Interviewer: What surface does this minibinder cover on its target, the archaeal UPF0248 protein ENI78_03255?

The target sequence is MVKGIKNGSYMVKKLLDELRWHPEKSLEDVEIVYLHRGAPDDRKTVKATEVKRFDRGYFVLLHHGREVYIPYHRVLEIRRGEKVLYRKKS

The starting binder is QLILFFEPKSDEELEAYNEFYRNLFDERKEGLLRRKLRRFLRRKYGISDEEFDKYSYDQIVEGLADEYDDKEYYNMMYEFLKEVYEEEEQ

Modelled complex:
């Protein structure tokens, strides 16, 4: 428990909220890489501007008219352009 | 099926997957969820109340996802949610 908490997945929501709401920041050019078994390298990338909403424990994508919940603990990396803003420790 | 919770293959599986996360982070039941998780982790995993009480519910739930592999984590949280909601029998 303590070791996992120090790896900071709970910080993903906090970072995304800061990017969304801080007057000097934005989601522009922000990409979210998350774990998706079966994709190349078990990863998928979405543009943060394409996220339907950021809920408490998960963000919501729209796929063929259906909501897909992606929990923040699946996020592996958040980037703005080439700059890494968050990388999940292993 | 753990793969189903990670990569749902049908509309029914997707809805069950979304419902799982919606229940895990239900803001309307946060007090109940926290109290039950505290008891669950103490009983099943020997985590002291003193250690548990240092962290928020979200920190604990996301920290567990970082500490346990996917299968162990989803089984743990699924059993937890069954204990929370079995009393409602609905």
């Amino acid at each position: 428990m303590v070791k996992g908490i120090k790896n900071g997945s709970y910080m993903v929501k906090k970072l995304l909220d800061e990017l969304r709401w801080h007057p000097e920041k934005s989601l522009e050019d922000v990409e979210i890489v998350y774990l998706h078994r079966g994709a190349p390298d078990d990863r998928k990338t979405v543009k943060a501007t394409e996220v339907k909403r950021f809920d408490r424990g998960y963000f919501v994508l729209l796929h063929h008219g259906r909501e897909v919940y992606i929990p923040y603990h699946r996020v592996l990396e958040i980037r703005r352009g080439e700059k890494v803003l968050y990388r999940k420790k292993s | 099926q753990l793969i189903l919770f990670f990569e749902p293959k049908s509309d029914e599986e997707l809805e069950a997957y979304n419902e799982f996360y919606r229940n895990l982070f239900d803001e309307r039941k946060e007090g109940l969820l926290r109290r039950k998780l505290r008891r669950f982790l103490r009983r099943k995993y020997g985590i002291s109340d003193e250690e548990f009480d240092k962290y928020s519910y979200d920190q604990i739930v996301e920290g567990l996802a970082d500490e346990y592999d996917d299968k162990e984590y989803y089984n743990m949280m699924y059993e937890f949610l069954k204990e929370v909601y079995e009393e409602e029998e609905q």

Designer: It covers the target's N-terminal segment, a strand carrying Tyr69, and the neighboring His73 and Arg74, with Arg37 and Arg56 on nearby loops. All structures and binding outcomes here are computer predictions, not measurements.

Interviewer: What does the binder mutant Ala65Leu/Tyr74Glu do?

Designer: Computed binding goes down. Leu65 still touches target His73, and Glu74 replaces a hydrogen bond to target Arg74 with a salt bridge. However, binder Ile47 and Tyr55 lose contacts at the target's N-terminus, which may outweigh that pairing.

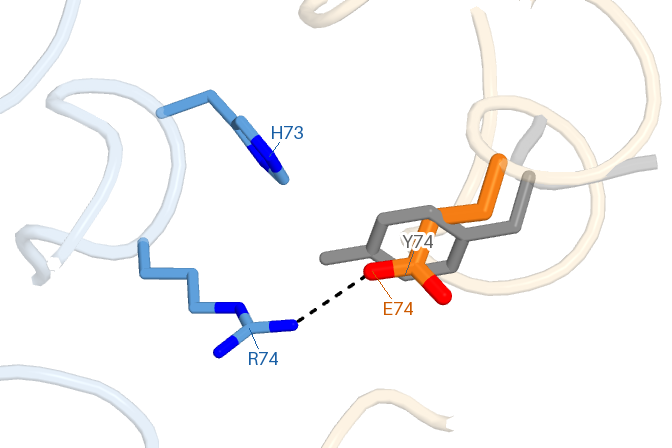
Tyr74Glu near target His73 and Arg74, with the old side chain gray, the new one orange and target residues blue. Dashes in these pictures mark polar contacts in a single prediction; the description keeps to bonds found in a majority of the models.

Interviewer: And Glu7Arg/Glu67Asp?

Designer: Computed binding is essentially unchanged, so the starting design remains the running best. Arg7 gains hydrogen bonds to target His36 and the Arg37 backbone, while Asp67 shifts from the backbone of target Met1 to that of Lys3 and Gly4. Other N-terminal contacts disappear, perhaps canceling the gains.

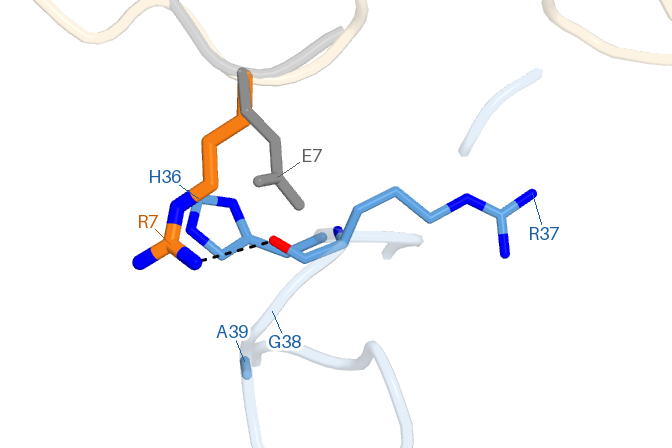
Glu7Arg beside target His36, Arg37 and Gly38.

Interviewer: What about Phe6Glu/Tyr17Phe?

Designer: It is predicted to boost binding and becomes the running best. Without its hydroxyl, residue 17 in helix 1 trades hydrogen bonds for packing against target Tyr69 and Pro71, plausible partners for a nonpolar ring. Glu6 gives up phenylalanine's contacts with target Leu35 and Arg37, but binder Glu7 gains a salt bridge to target Arg74. Either edit could be responsible.

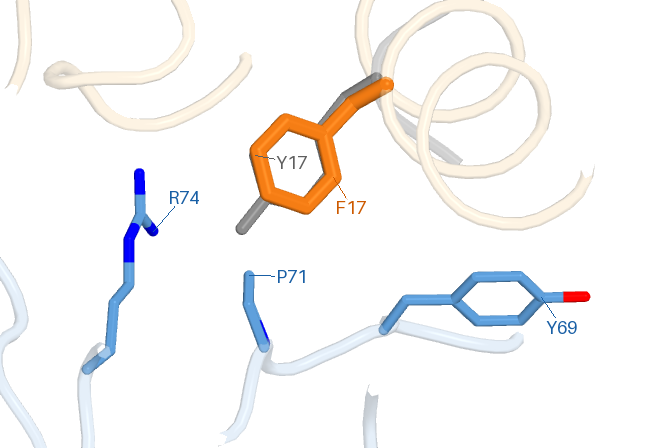
Tyr17Phe with target Tyr69, Pro71 and Arg74.

Interviewer: How does Glu27Pro/Ile47Val/Asp70Glu compare?

Designer: Computed binding goes up, making this the running best. In helix 5, Asp70 pairs with target Arg37 alone, whereas the longer Glu70 also reaches Arg74 and His73. That reach may explain the gain, though it isn't isolated. The loop edits alter little: Pro27 still only grazes target Arg56, and Val47 keeps touching target Met1.

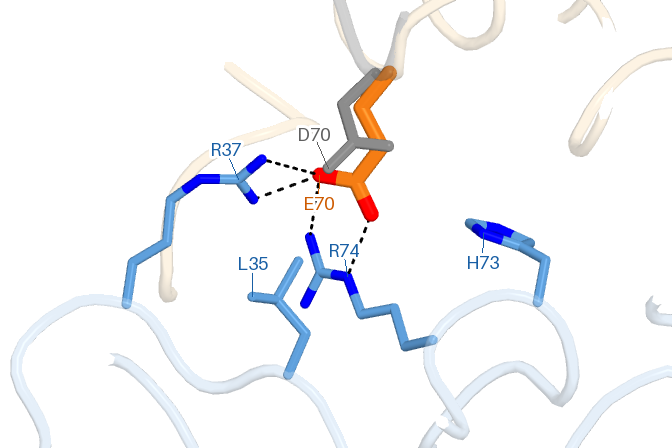
Asp70Glu among target Arg37, His73 and Arg74.

Interviewer: What happens with Phe5Asp/Glu7Asp?

Designer: The pair is computed to be unfavorable. Asp5 adds a salt bridge to target Arg37, but the shortened residue 7 keeps only target His36, losing Arg37 and Arg74. Reach seems to matter in this loop too.

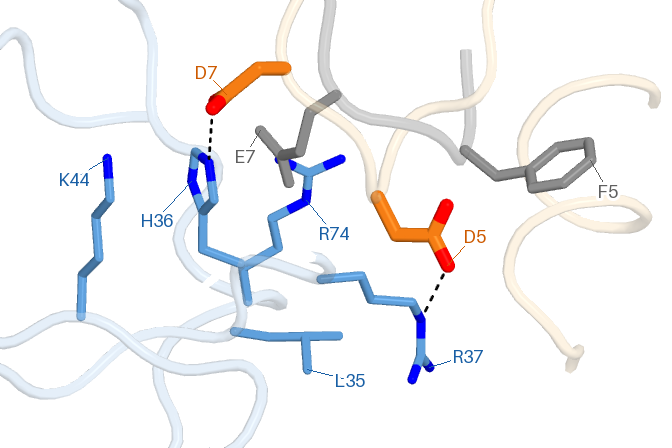
Glu7Asp and Phe5Asp near target His36, Arg37 and Arg74.

Interviewer: And Leu4Pro/Arg22Leu/Asp58Met?

Designer: Computed binding goes down sharply. Leu22 cannot make arginine's hydrogen bond to target Tyr69, and uncharged Met58 in helix 4 forfeits the salt bridge to target Arg56. These polar losses probably matter more than Pro4, which replaces a residue hardly in contact.

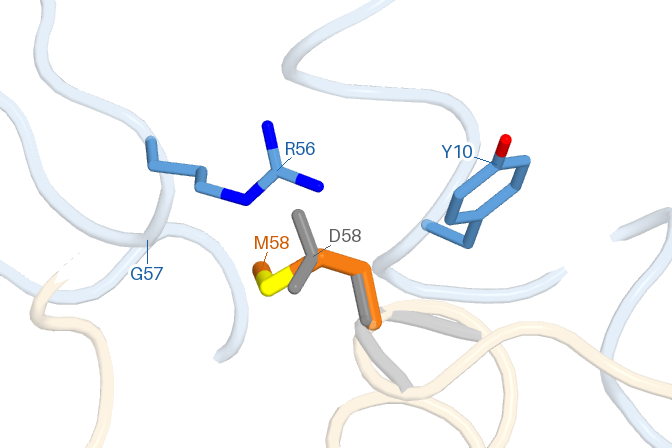
Asp58Met beside target Tyr10 and Arg56.

Interviewer: What does Leu4Met/Asp58Glu do?

Designer: It is predicted to diminish binding. Met4 stays peripheral, and Glu58 keeps the salt bridge to target Arg56 but no longer lies snugly against it. Contacts with target Ile5, Gly8 and His73 fade elsewhere, so charge alone may not suffice.

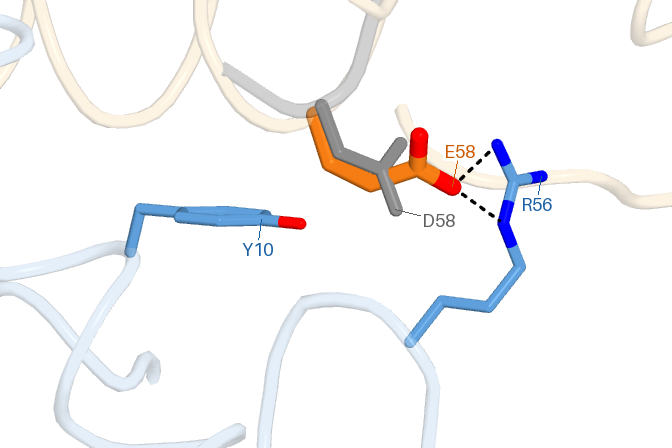
Asp58Glu with target Tyr10 and Arg56.

Interviewer: How about Leu4Ser/Leu14Pro?

Designer: This mutant is computed to be unfavorable. Pro14 keeps leucine's contact with target Val68 and adds Arg66, but proline may strain helix 1. Ser4 makes no lasting contact, and nearby binder Phe5 and Glu7 lose hydrogen bonds to target Arg37 and His36, respectively.

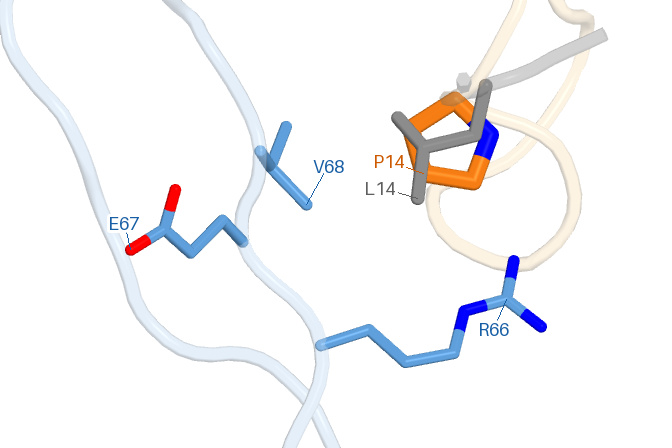
Leu14Pro near target Arg66 and Val68.

Interviewer: And Tyr21Glu/Phe25Ile/Glu30Tyr?

Designer: Computed binding goes down steeply, and the binder cannot be placed reliably. In the running best, Tyr21 rests against target Tyr58 and Pro71 and hydrogen-bonds to His73, while Phe25 covers target Arg56 and Gly57. Glu30 is marginal, so removing those helix 1 rings is the likelier cause.

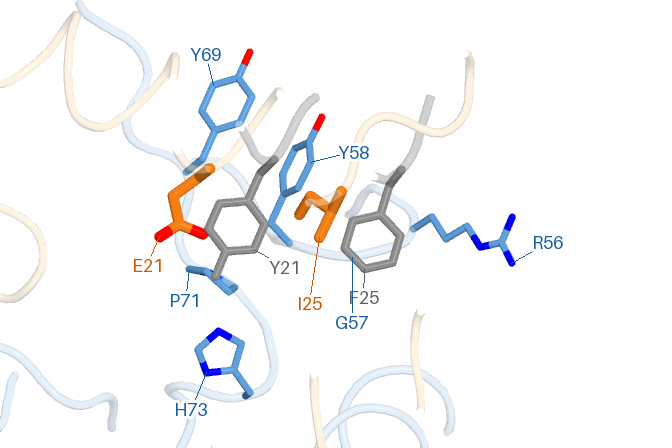
Tyr21Glu and Phe25Ile with target Arg56, Tyr58, Pro71 and His73.

Interviewer: What comes of Phe5Leu/Glu30Arg/Glu70Val?

Designer: Together they are predicted to diminish binding. Val70 loses glutamate's salt bridges to target Arg37 and Arg74, and residue 5 loses its backbone hydrogen bond to Arg37. Arg30 also puts positive charge beside target Arg56, where repulsion is likely.

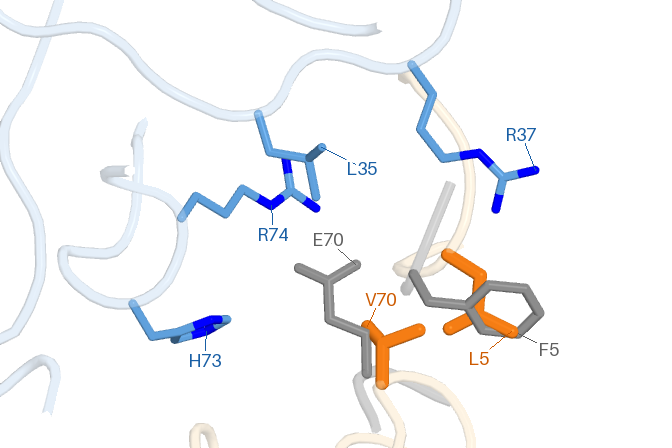
Glu70Val and Phe5Leu near target Arg37, His73 and Arg74.

Interviewer: And Glu7Gln/Phe25Ser?

Designer: Computed binding goes down. Gln7 retains the hydrogen bond to target His36 but, being neutral, cannot form the salt bridge to Arg74. Little Ser25 loses target Gly57 and the backbone hydrogen bond to Arg56. Both edits may contribute.

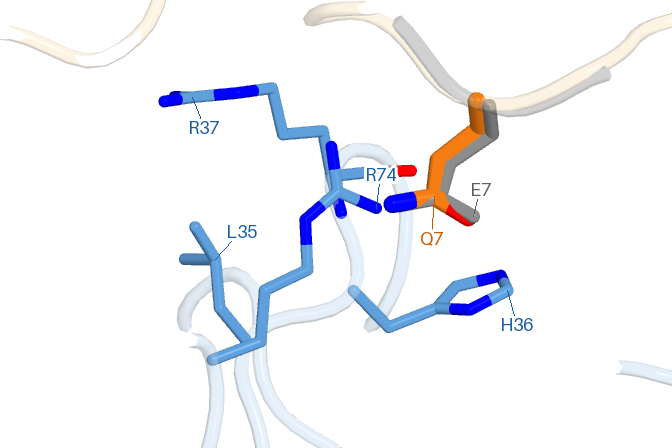
Glu7Gln beside target His36, Arg37 and Arg74.

Interviewer: What about Asp66Pro/Glu67Phe?

Designer: These helix 4 edits are computed to be unfavorable. Pro66 drops aspartate's hydrogen bonds to target Ser9 and its salt bridge to Lys88, and may distort the helix. Phe67 moves from target Met1 to spread across Lys3 through Lys6, apparently without compensating.

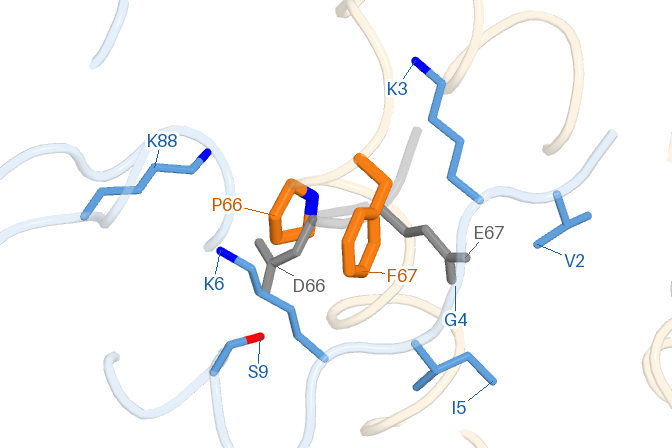
Asp66Pro and Glu67Phe with target Lys3 through Lys6, Ser9 and Lys88.

Interviewer: How does Phe17Tyr/Glu70Asp fare?

Designer: Restoring these starting residues is predicted to diminish binding. Tyr17 hydrogen-bonds to target Arg74 but gives up packing against it and Pro71, while Asp70 reaches only target Arg37. This supports the earlier readings without separating the two edits.

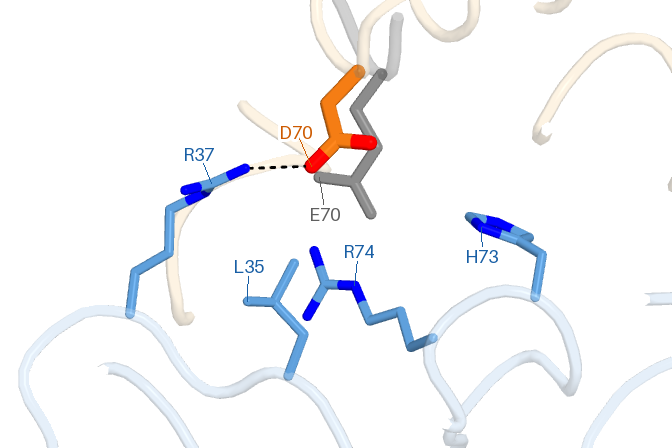
Glu70Asp with target Arg37, His73 and Arg74.

Interviewer: And Ala65Ser/Glu70Asp?

Designer: Computed binding goes down. Ser65 preserves alanine's contact with target His73, but Asp70 here loses its salt bridges altogether and merely brushes target Leu35. Again, aspartate looks too short.

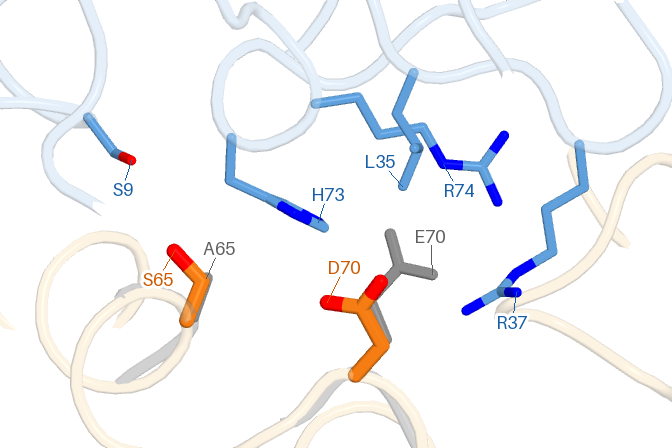
Glu70Asp and Ala65Ser near target Arg37, His73 and Arg74.

Interviewer: What does Leu14Asp/Glu51Ile/Asp58Ser do?

Designer: It is computed to be strongly unfavorable. Charged Asp14 abandons leucine's hydrophobic contact with target Val68, and Ser58 keeps target Tyr10 but loses the salt bridge to Arg56. Residue 51 is peripheral either way, so the other edits probably dominate.

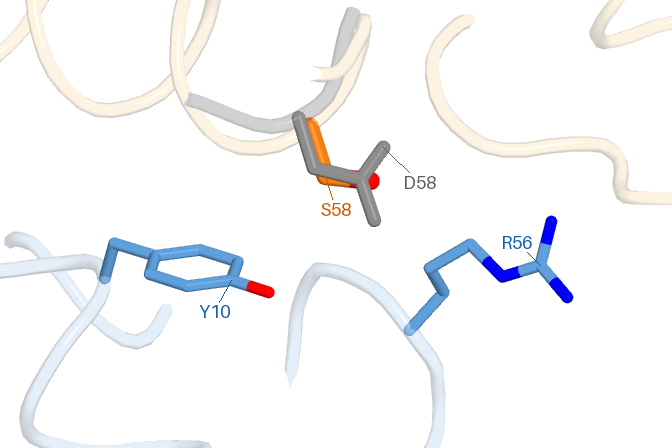
Asp58Ser beside target Tyr10 and Arg56.

Interviewer: And Tyr57Val/Glu67Gln/Glu70Tyr?

Designer: This is predicted to diminish binding greatly, leaving no trustworthy arrangement to inspect. In the running best, Tyr57 skims target Arg56, Glu67 touches target Met1, and Glu70 bridges target Arg37 and Arg74. Tyrosine cannot supply that charge, though the other edits may contribute.

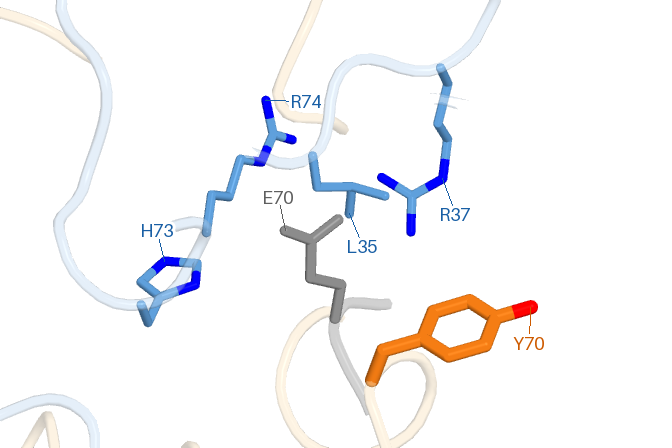
Glu70Tyr laid onto the earlier design's pose, near target Arg37, His73 and Arg74.

Interviewer: What happens with Glu62Leu/Tyr74Ala?

Designer: The combination is computed to be favorable and becomes the running best. Leu62 in helix 4 keeps glutamate's contacts with target Ser9 and Tyr10 and adds Lys13 and Tyr72, whose carbon chain and ring plausibly suit leucine. Ala74 surrenders tyrosine's hydrogen bond to target His73, while binder Phe17 and Tyr21 gain packing against target Tyr69 and His73, respectively. Neither edit can be credited alone.

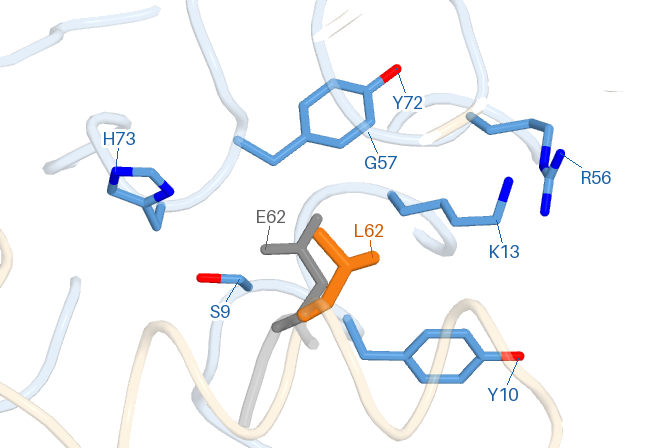
Glu62Leu among target Ser9, Tyr10, Lys13 and Tyr72.

Interviewer: And Leu4Ala/Asp11Phe?

Designer: Computed binding holds about steady, so the running best stays. Phe11 in helix 1 loses the salt bridge to target Arg66 but still lies against it, perhaps a fair exchange. Ala4 sheds only a glancing contact.

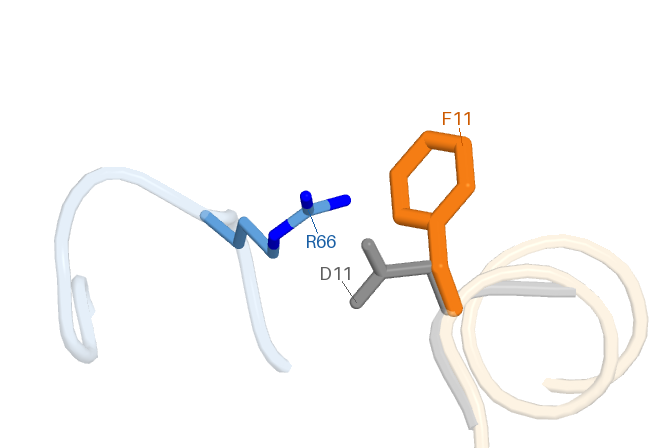
Asp11Phe beside target Arg66.

Interviewer: Which design is best overall?

Designer: The one combining Phe6Glu/Tyr17Phe, Glu27Pro/Ile47Val/Asp70Glu and Glu62Leu/Tyr74Ala. Its predicted binding is far better than the starting design's, with a confidently modelled interface.

Its sequence is QLILFEEPKSDEELEAFNEFYRNLFDPRKEGLLRRKLRRFLRRKYGVSDEEFDKYSYDQIVLGLADEYDEKEYANMMYEFLKEVYEEEEQ

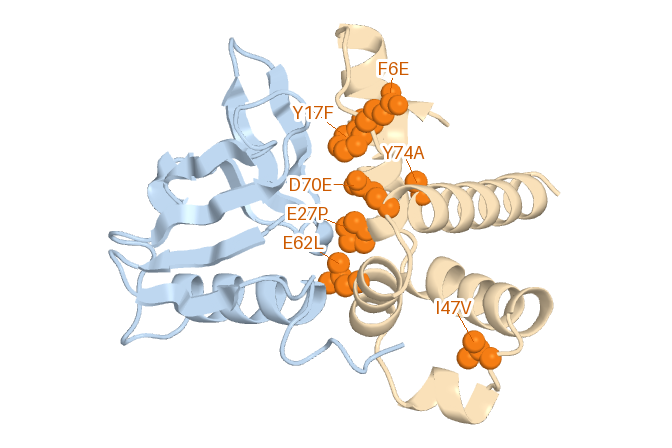
The final complex, target pale blue and binder pale orange, with side chains that differ from the start as orange spheres.

Interviewer: So what does this target want from a binder?

Designer: Although the edits come in groups, the predictions favor nonpolar packing flanked by acids of suitable length. Binder Phe17, Tyr21 and Phe25 supply rings for the surface around target Tyr69, Pro71, Tyr58 and Gly57, while binder Leu14 covers target Val68 and binder Leu62 meets target Tyr10 and Tyr72. Glutamates at binder positions 7 and 70 reach target Arg37 and Arg74, whereas aspartate suits position 58, facing target Arg56. Binder Asn18 and Arg22 provide hydrogen bonds to target Tyr69, as binder Asp66 does to target Ser9.

The predictions argue against shortening those glutamates, removing the charge at binder positions 58 or 70, stripping the helix 1 rings, putting proline at helical positions 14 or 66, or placing positive charge beside target Arg56.